# A nanobody at the helix and loop surface of BcsQ

A lone phenylalanine stood out among the leucines and valines of this site on the cellulose biosynthesis protein BcsQ, where short stretches of helix met loops with exposed backbone. All structures and binding outcomes described here were predictions, with no experimental affinity data behind them.

Target sequence: MAIIALVAAKGSPGVTTSALACALTWHRRLVLAECDPAGGSLLAGFLGGTLDGPRGIGELAVGELRDGNLEATFWSQLVDLDAPKRERLLLPGVVDPAQAGSVTPLWQRFADFFTELDHGDPPYDVLVDCGRLHVPGPPWPLLRAASVVLVVTRARLPEVSATRALVRAIQRDFTEHRVAPGALRLLLVGGGHGRGEISKALQLPVIARLPHDPRTAEVLTLGGTVRVGRPLLRAASELEVPIGALLDRRRARLAWPVTQEVPNAV

Starting nanobody: QVQLVETGGGLVQPGGSLKLSCAASGSNFRNYNMGWYRQAPGKQRELVATMRINVASDSEDSVKGRFTISRDNAKNTVYLQMNSLKPEDTAVYYCNAANLLSPEGNYWGQGTQVTVSS

This is the structural model for those sequences.
């Protein structure tokens, strides 16, 4: 598996909630990385602000710039959401604003490192919460490295305009940087217009819809006890299947070179 | 740093019930996932029930519907309610506390014996 990035337009809710719902229900080994340049919210919100000591990507960035120690320190900065199994890990985002400047120059370094986690023993998928892309210092290297990019949007016409601008910006950036095509898909949240109508309006396929489940979304945002059987978490658990299918198609394409030739026996 | 003490084990007839308690010594019980494991003679230790921080509890298929894990954060205590006990439930039951931040923060109690026999 590889990097799966979630991103949203300005004013669109649900990217962090969707990412966390997927992480809590993922069946493979996963790192959920909060890479929102505006900062992470899961330590203070979902985890209640009660964990000891500084943790996360801000600490990694400072240590990398000082000592080049990302490989040595990465695993110590994670929160094990299913402890002691270490199968659903969280890399918390920036909490201390003083560290935000350290993270921005390292997005490419993090993209390269996250890509290598798929080749580890054991391997990990990386689900990246990129937040809302309009903020200064966007994690463009993570989007470029992703095998799947999920644009999270409500299925309502006011949100479609902002989301269209985001989709165009991503497509332009990928063209300008000659990025090999990843799968760019819509992830709808809540009720509203049908997936066919939104897909046509944005000229992108819809991978899934996560249901309106405000009670669960509130718990994921503010803390408390989630129930895995709730509609949002059931739908997030099922999302792994179509994501896996996209990743399998990409691996099959990359594993068979277009011009591979077998040397002739003499 | 974290010490776990299990209580509530004993001898019970088939079909009976027991409630195990695990008292944790420490000021910040909320940063730990809790679990109950059991080990029958000659067998490997197996997970029975888990309570992840911020996720509703779950029980393993072998005991589903019969065993329920619960937590009282004010008392730093986790419980295992065991109903409809069978002879195959006979084992030493262990409480586990796993720190979300540190792999080295994985603590076990000394265990409590549960014996289900006529």
């Amino acid at each position: 598996m590889a990097i799966i990035a979630l991103v949203a337009a300005k004013g669109s809710p649900g990217v962090t909630t969707s990412a966390l719902a997927c992480a809590l229900t993922w069946h493979r080994r996963l790192v959920l990385a909060e890479c929102d340049p505006a900062g992470g919210s899961l330590l203070a919100g979902f985890l209640g602000g009660t964990l000891d000591g500084p943790r996360g990507i801000g600490e990694l960035a400072v240590g990398e710039l000082r000592d080049g120690n990302l490989e040595a320190t990465f695993w110590s900065q994670l929160v094990d959401l299913d402890a002691p199994k270490r199968e659903r890990l969280l890399l918390p985002g920036v909490v201390d604003p003083a560290q935000a400047g350290s993270v921005t120059p390292l997005w490419q370094r993090f993209a390269d490192f996250f890509t290598e986690l798929d080749h580890g023993d054991p391997p990990y998928d990386v689900l990246v919460d990129c937040g809302r892309l309009h903020v200064p210092g966007p994690p463009w290297p993570l989007l470029r490295a992703a095998s799947v990019v999920l644009v999270v949007t409500r299925a309502r016409l006011p949100e479609v305009s902002a989301t269209r601008a985001l989709v165009r910006a991503i497509q332009r950036d990928f063209t300008e940087h000659r990025v090999a095509p990843g799968a760019l898909r819509l992830l709808l949240v809540g009720g509203g217009h049908g997936r066919g109508e939104i897909s046509k309006a944005l000229q992108l396929p819809v991978i899934a819809r996560l249901p309106h489940d405000p009670r669960t979304a509130e718990v994921l945002t503010l803390g408390g006890t989630v129930r895995v059987g709730r509609p949002l978490l059931r739908a997030a658990s099922e999302l792994e299947v179509p994501i896996g299918a996209l990743l399998d198609r990409r691996r099959a394409r990359l594993a068979w070179p277009v011009t591979q030739e077998v040397p002739n026996a003499v | 740093q974290v010490q776990l003490v299990e209580t509530g084990g004993g001898l019970v007839q088939p079909g009976g019930s027991l409630k195990l308690s695990c008292a944790a010594s420490g000021s910040n019980f909320r940063n730990y996932n809790m679990g109950w494991y059991r080990q029958a003679p000659g067998k490997q230790r197996e997970l029975v029930a888990t309570m992840r921080i911020n996720v509703a509890s779950d029980s393993e298929d072998s005991v589903k519907g019969r065993f329920t894990i619960s937590r009282d954060n004010a008392k730093n205590t986790v419980y295992l309610q065991m109903n409809s006990l069978k002879p195959e439930d006979t084992a030493v039951y262990y409480c586990n506390a796993a720190n979300l931040l540190s792999p080295e923060g994985n603590y076990w109690g000394q265990g409590t014996q549960v014996t289900v026999s006529s």

Numbering ran sequentially along each chain, without an antibody scheme. Substitutions were made in the nanobody, and each round was compared with the baseline, the best design up to that point.

## 1. Positions 33, 52, 54 and 100

The first round combined p.Asn33Ser, p.Arg52Pro, p.Asn54Arg and p.Leu100Phe. Asn33 and Asn54 had hydrogen-bonded to the backbone of target Ala83 and Phe46, respectively. Arg52 had rested on target Asp82, and Leu100 on target Val79 and Ala83.

The modelled interaction got much weaker. No reliable pose emerged, so blame could not be assigned, although proline may have distorted CDR2.

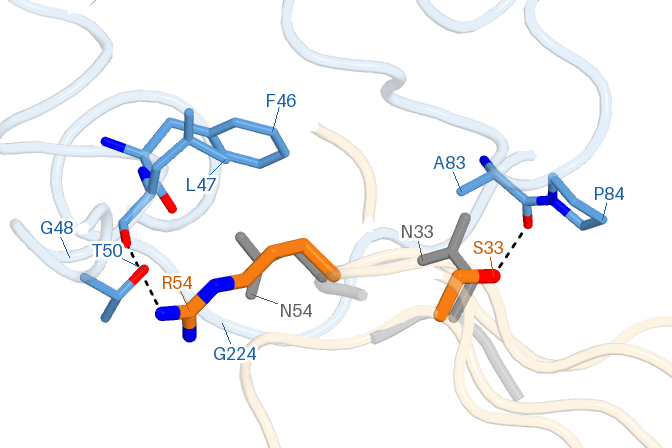
The p.Asn54Arg and p.Asn33Ser substitutions near target Phe46 and Ala83, with old side chains gray, new ones orange and target residues blue. Here and below, any dashes link polar atoms that lie close in one sampled model; the discussion ignores those that don't recur across predictions.

## 2. Positions 52, 98, 100 and 103

Next came p.Arg52Gly, p.Ala98Gly, p.Leu100Met and p.Pro103Trp. Arg52 had lain near the like charge of target Arg88. Ala98 had touched target Ala83 and Pro84, Leu100 target Val79 and Ala83, and Pro103 target Arg86.

Predicted binding was essentially unchanged. Trp103 reached target Trp75, Arg86 and Leu89, while Met100 preserved a backbone hydrogen bond with target Asp80. However, both glycines made little contact, and Asn54 lost its backbone bond with target Val226. Gains and losses perhaps cancelled, and the baseline stayed.

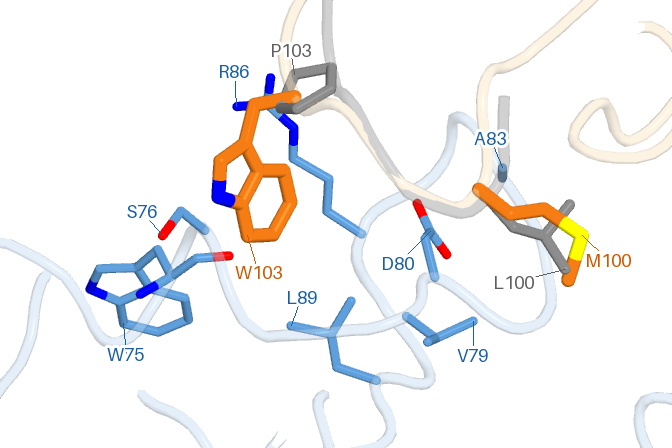
The p.Leu100Met and p.Pro103Trp substitutions beside target Trp75, Val79 and Arg86.

## 3. Positions 33 and 100

The pair p.Asn33Leu and p.Leu100Val altered two residues that had both leaned on target Ala83.

This variant was expected to be a far weaker binder. Its placement was uncertain, but leucine could not supply the amide's hydrogen bond, and the shorter valine may have fallen short of target Val79.

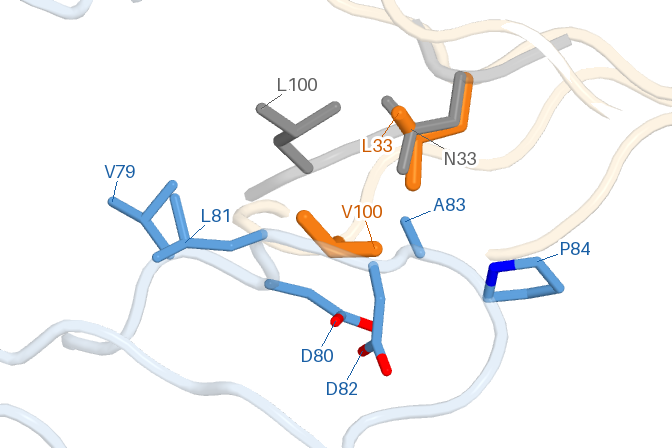
The p.Leu100Val and p.Asn33Leu substitutions laid onto the earlier pose, near target Val79 and Ala83.

## 4. Positions 31 and 100

Here p.Asn31Leu replaced a contact with target Leu51, and p.Leu100Phe changed the side chain lying against target Val79.

The design came out behind in the prediction. Without a dependable pose, crowding by the rigid ring at position 100 remained only a possibility.

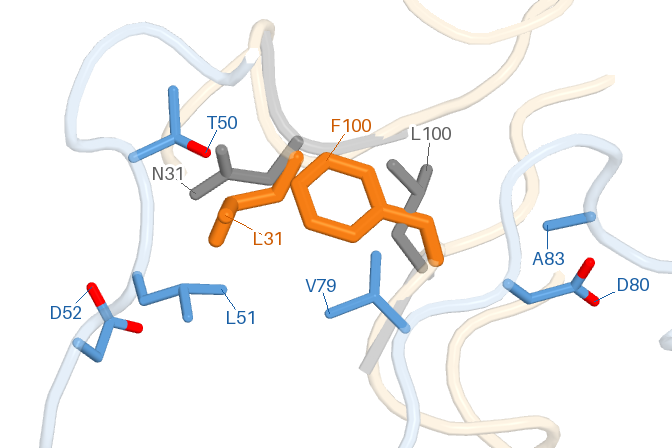
The p.Leu100Phe and p.Asn31Leu substitutions with target Leu51, Val79 and Ala83.

## 5. Positions 33, 52, 100 and 101

This round introduced p.Asn33Asp, p.Arg52Asn, p.Leu100Ile and p.Leu101Val. The first three original residues had lined the target's Val79 to Ala83 loop, while Leu101 had nestled among target Leu51, Arg55 and Val79.

The set was expected to reduce affinity sharply, and its pose was unresolved. Asp33 may have been repelled by target Asp80 and Asp82, and branching close to the backbone may have suited neither leucine position.

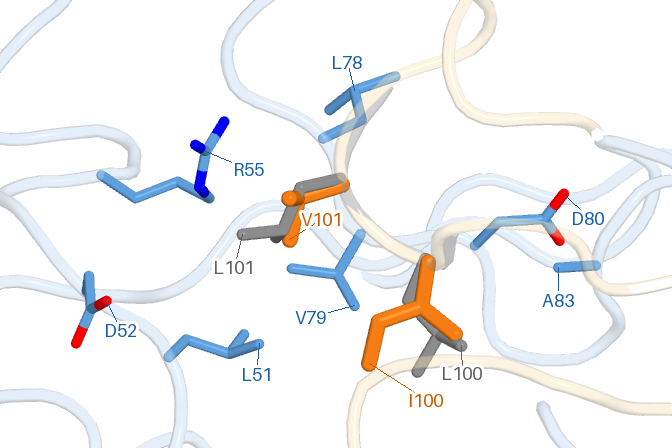
The p.Leu101Val and p.Leu100Ile substitutions near target Leu51, Arg55 and Val79.

## 6. Positions 31 and 101

With p.Asn31Trp and p.Leu101Arg, two residues that had touched target Leu51 changed together.

They were predicted to weaken binding. No arrangement could be trusted, though Arg101 would plausibly have brought positive charge close to target Arg55.

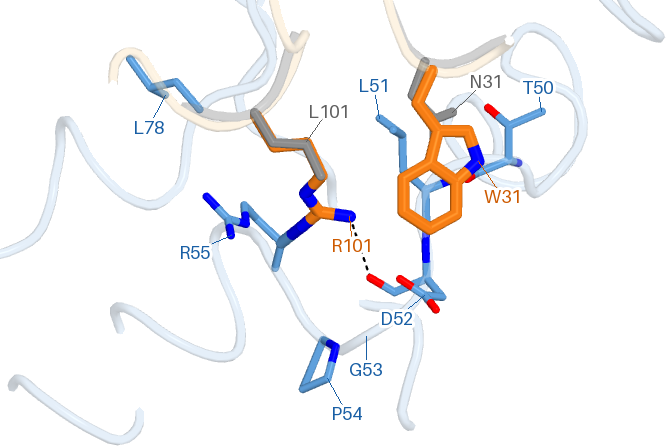
The p.Leu101Arg and p.Asn31Trp substitutions around target Leu51 and Arg55.

## 7. Positions 30 and 100

Arg30, which had touched target Thr50, underwent p.Arg30Lys, while p.Leu100Glu replaced the leucine on target Val79 and Ala83.

The variant fell far behind in the prediction and had no settled pose. Glutamate seemed the likelier cause, since it put an acid on a nonpolar patch beside target Asp80.

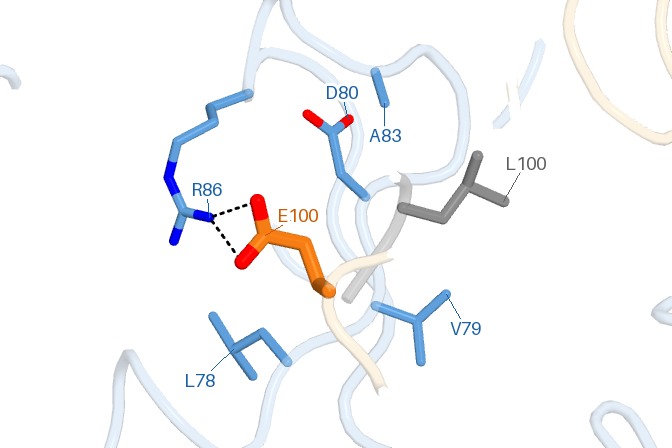
The p.Leu100Glu substitution near target Val79, Asp80 and Ala83.

## 8. Positions 31, 33, 54 and 100

The substitutions were p.Asn31Arg, p.Asn33Arg, p.Asn54Ser and p.Leu100Ser. The original residues had contacted target Leu51, Ala83, Phe46 and Val79, respectively.

A much weaker binder was expected. The model offered no credible pose; losing two hydrogen-bonding amides and a hydrophobic anchor may simply have removed too much.

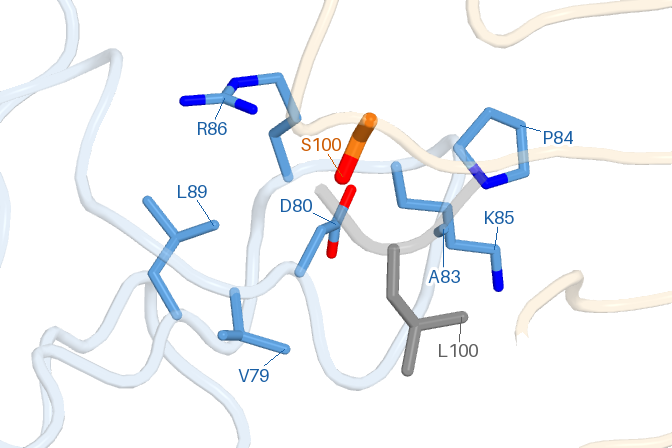
The p.Leu100Ser substitution laid onto the earlier pose, beside target Val79 and Ala83.

## 9. Positions 31 and 98

In this round, p.Asn31Thr changed a neighbour of target Leu51, and p.Ala98Val enlarged a methyl group that had met target Ala83 and Pro84.

The modelled interaction became markedly weaker. The pose was indeterminate, but position 98 possibly lacked room for a branched side chain.

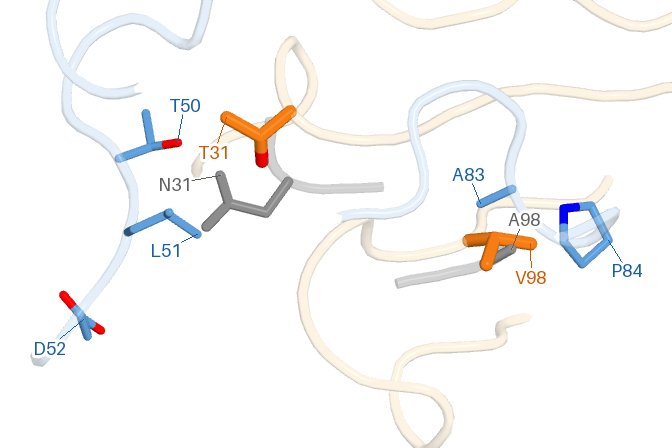
The p.Ala98Val and p.Asn31Thr substitutions with target Leu51, Ala83 and Pro84.

## 10. Positions 56 and 100

The p.Ala56Pro substitution was paired with p.Leu100Lys. Ala56 had shared a backbone hydrogen bond with target Val226, and Leu100 had covered target Val79 and Ala83.

Together they were predicted to weaken binding greatly, leaving no convincing pose. Proline, lacking a backbone NH, may have broken the pairing, while lysine probably suited the nonpolar patch poorly.

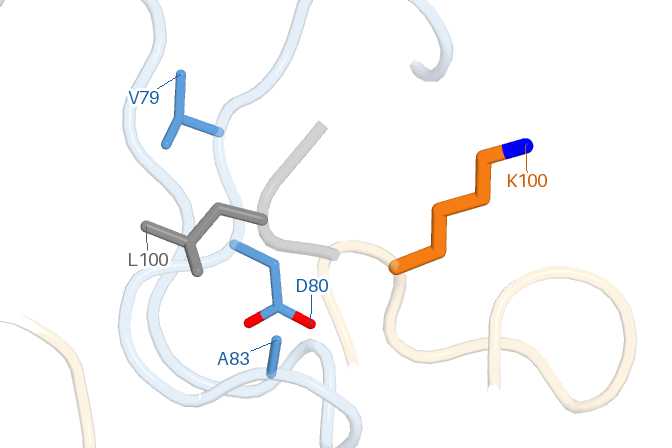
The p.Leu100Lys substitution laid onto the earlier pose, near target Val79, Asp80 and Ala83.

## 11. Positions 33 and 101

Through p.Asn33Met and p.Leu101Trp, this round changed the amide bonded to target Ala83 and the leucine among target Leu51, Arg55 and Val79.

Reduced affinity was expected. The binder could not be placed with confidence, but the lost hydrogen bond or the indole's bulk could have been responsible.

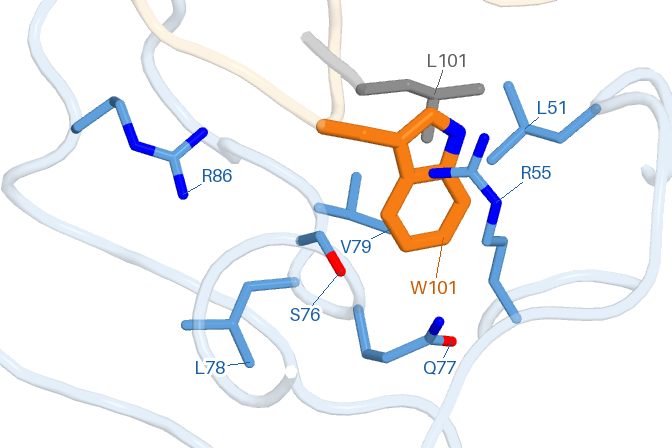
The p.Leu101Trp substitution near target Leu51, Arg55 and Val79.

## 12. Positions 33 and 52

The p.Asn33Ser substitution returned alongside p.Arg52Ile. Asn33 had bonded to target Ala83, and Arg52 had lain on target Asp82, close to target Arg88.

The modelled interaction got stronger, and this became the baseline. Ile52 settled against target Leu81 and Ile53 gained target Leu47, although Ser33 only grazed target Ala83 and Asn54 left target Phe46. Exchanging a repelled charge for hydrophobic contact was a plausible explanation. Charge removal alone may not have sufficed, since variants with glycine, proline or asparagine there had not advanced.

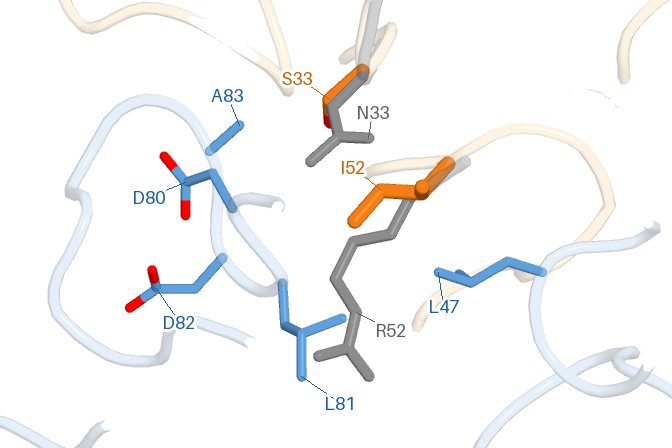
The p.Arg52Ile and p.Asn33Ser substitutions near target Leu81 and Ala83, with the old binder laid onto the new pose.

## 13. Positions 31, 33, 53 and 99

The new baseline received p.Asn31Leu, p.Ser33Asn, p.Ile53Met and p.Asn99His. Asn31 had hydrogen-bonded to target Asp52, and Ile53 had touched target Leu47 and Leu51. Ser33 and Asn99 had only brushed target Ala83.

The combination was predicted to strengthen binding and was carried forward. The pose shifted: Met53 met target Phe46, Leu31 touched target Thr50, and the restored Asn33 bonded to the backbone of target Leu81 and Ala83. His99 remained peripheral. Elsewhere, Ile52 reached target Asp82 and Asn54 bonded to target Val219, while Pro103 left target Arg86. Flexible methionine against an aromatic ring and the recovered amide bonds probably helped, but neither was tested alone.

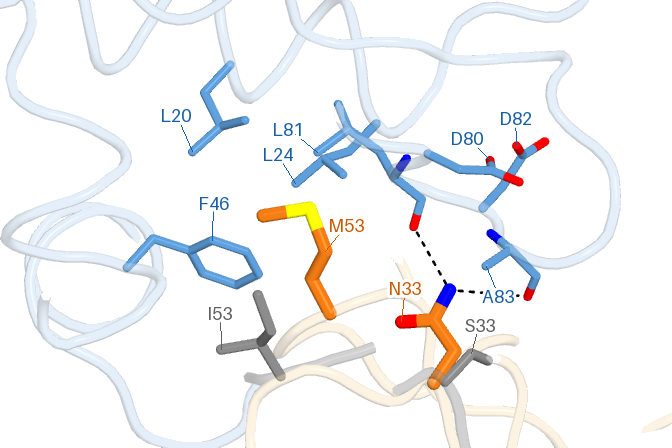
The p.Ile53Met and p.Ser33Asn substitutions near target Phe46, Leu81 and Ala83, with the old binder laid onto the new pose.

## 14. Positions 53 and 101

The p.Met53Glu and p.Leu101Val substitutions replaced the methionine on target Phe46 and the leucine among target Leu51, Arg55 and Val79.

This design came out far behind in the prediction. No firm pose was found, but burying a carboxylate beside phenylalanine would probably have been costly, and valine offered less reach.

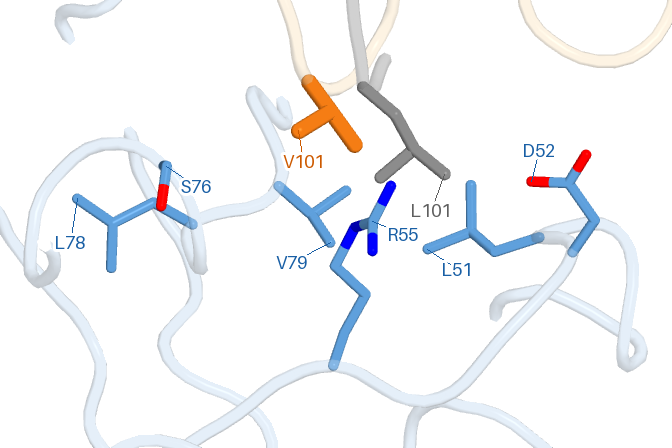
The p.Leu101Val substitution near target Leu51, Arg55 and Val79.

## 15. Positions 100 and 106

Here p.Leu100Met accompanied p.Asn106Tyr. Leu100 had touched target Val79 and paired its backbone with target Asp80, whereas Asn106 had scarcely reached target Pro84.

The pair was expected to enhance affinity and was retained. Met100 kept both interactions and also lay against target Asp80, while Tyr106 rested on target Pro84. Aromatic rings often pack well against proline, and unbranched methionine may have followed the loop closely, though their contributions were not separated.

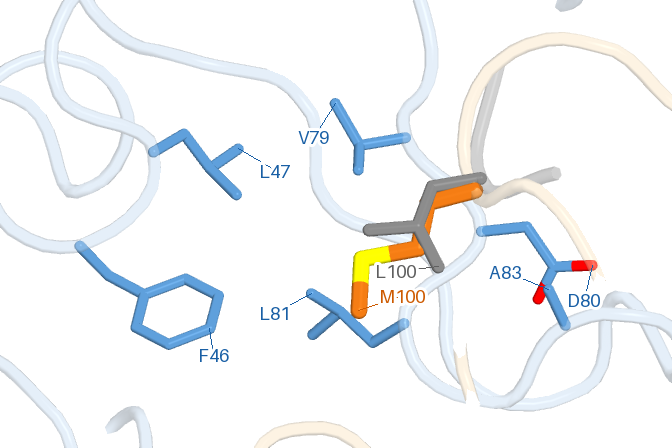
The p.Leu100Met substitution beside target Val79, Asp80 and Leu81.

## What the predictions favored

The round 15 design was the best overall, with a confidently modelled interface and far stronger predicted binding than the start. It carried p.Asn31Leu, p.Arg52Ile, p.Ile53Met, p.Asn99His, p.Leu100Met and p.Asn106Tyr.

Final nanobody: QVQLVETGGGLVQPGGSLKLSCAASGSNFRLYNMGWYRQAPGKQRELVATMIMNVASDSEDSVKGRFTISRDNAKNTVYLQMNSLKPEDTAVYYCNAAHMLSPEGYYWGQGTQVTVSS

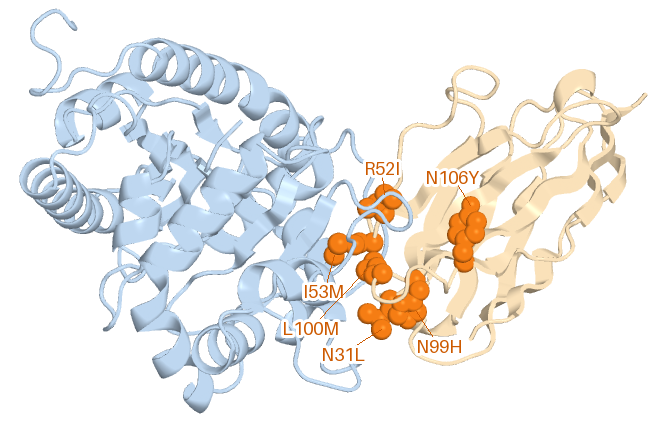
The final complex, with the target pale blue, the binder pale orange and side chains differing from the start as orange spheres.

The predictions favored nonpolar side chains on the target's hydrophobic patches. Met53 lay against target Leu20, Leu24 and Phe46, and Leu31 against target Leu47 and Leu51. Met100 and Leu101 shared target Val79, while small Ala98 and aromatic Tyr106 met target Pro84. Position 52 appeared to prefer isoleucine to a positive charge.

Polar recognition relied mostly on the target's backbone. The amides of Asn33 and Asn54 bonded to target Leu81, Ala83 and Val219, and the main chain of Asn54 and Ala56 paired with target Val226 and Val228. Binder Asp58 added a salt bridge to target Arg227.

Because substitutions always came in groups, the cautions were inferences. The predictions argued against charge at positions 53, 100 and 101, proline in CDR2, valine at 98, and any replacement of Leu101 that was tried. At position 100, only leucine and methionine appeared in designs that held their ground.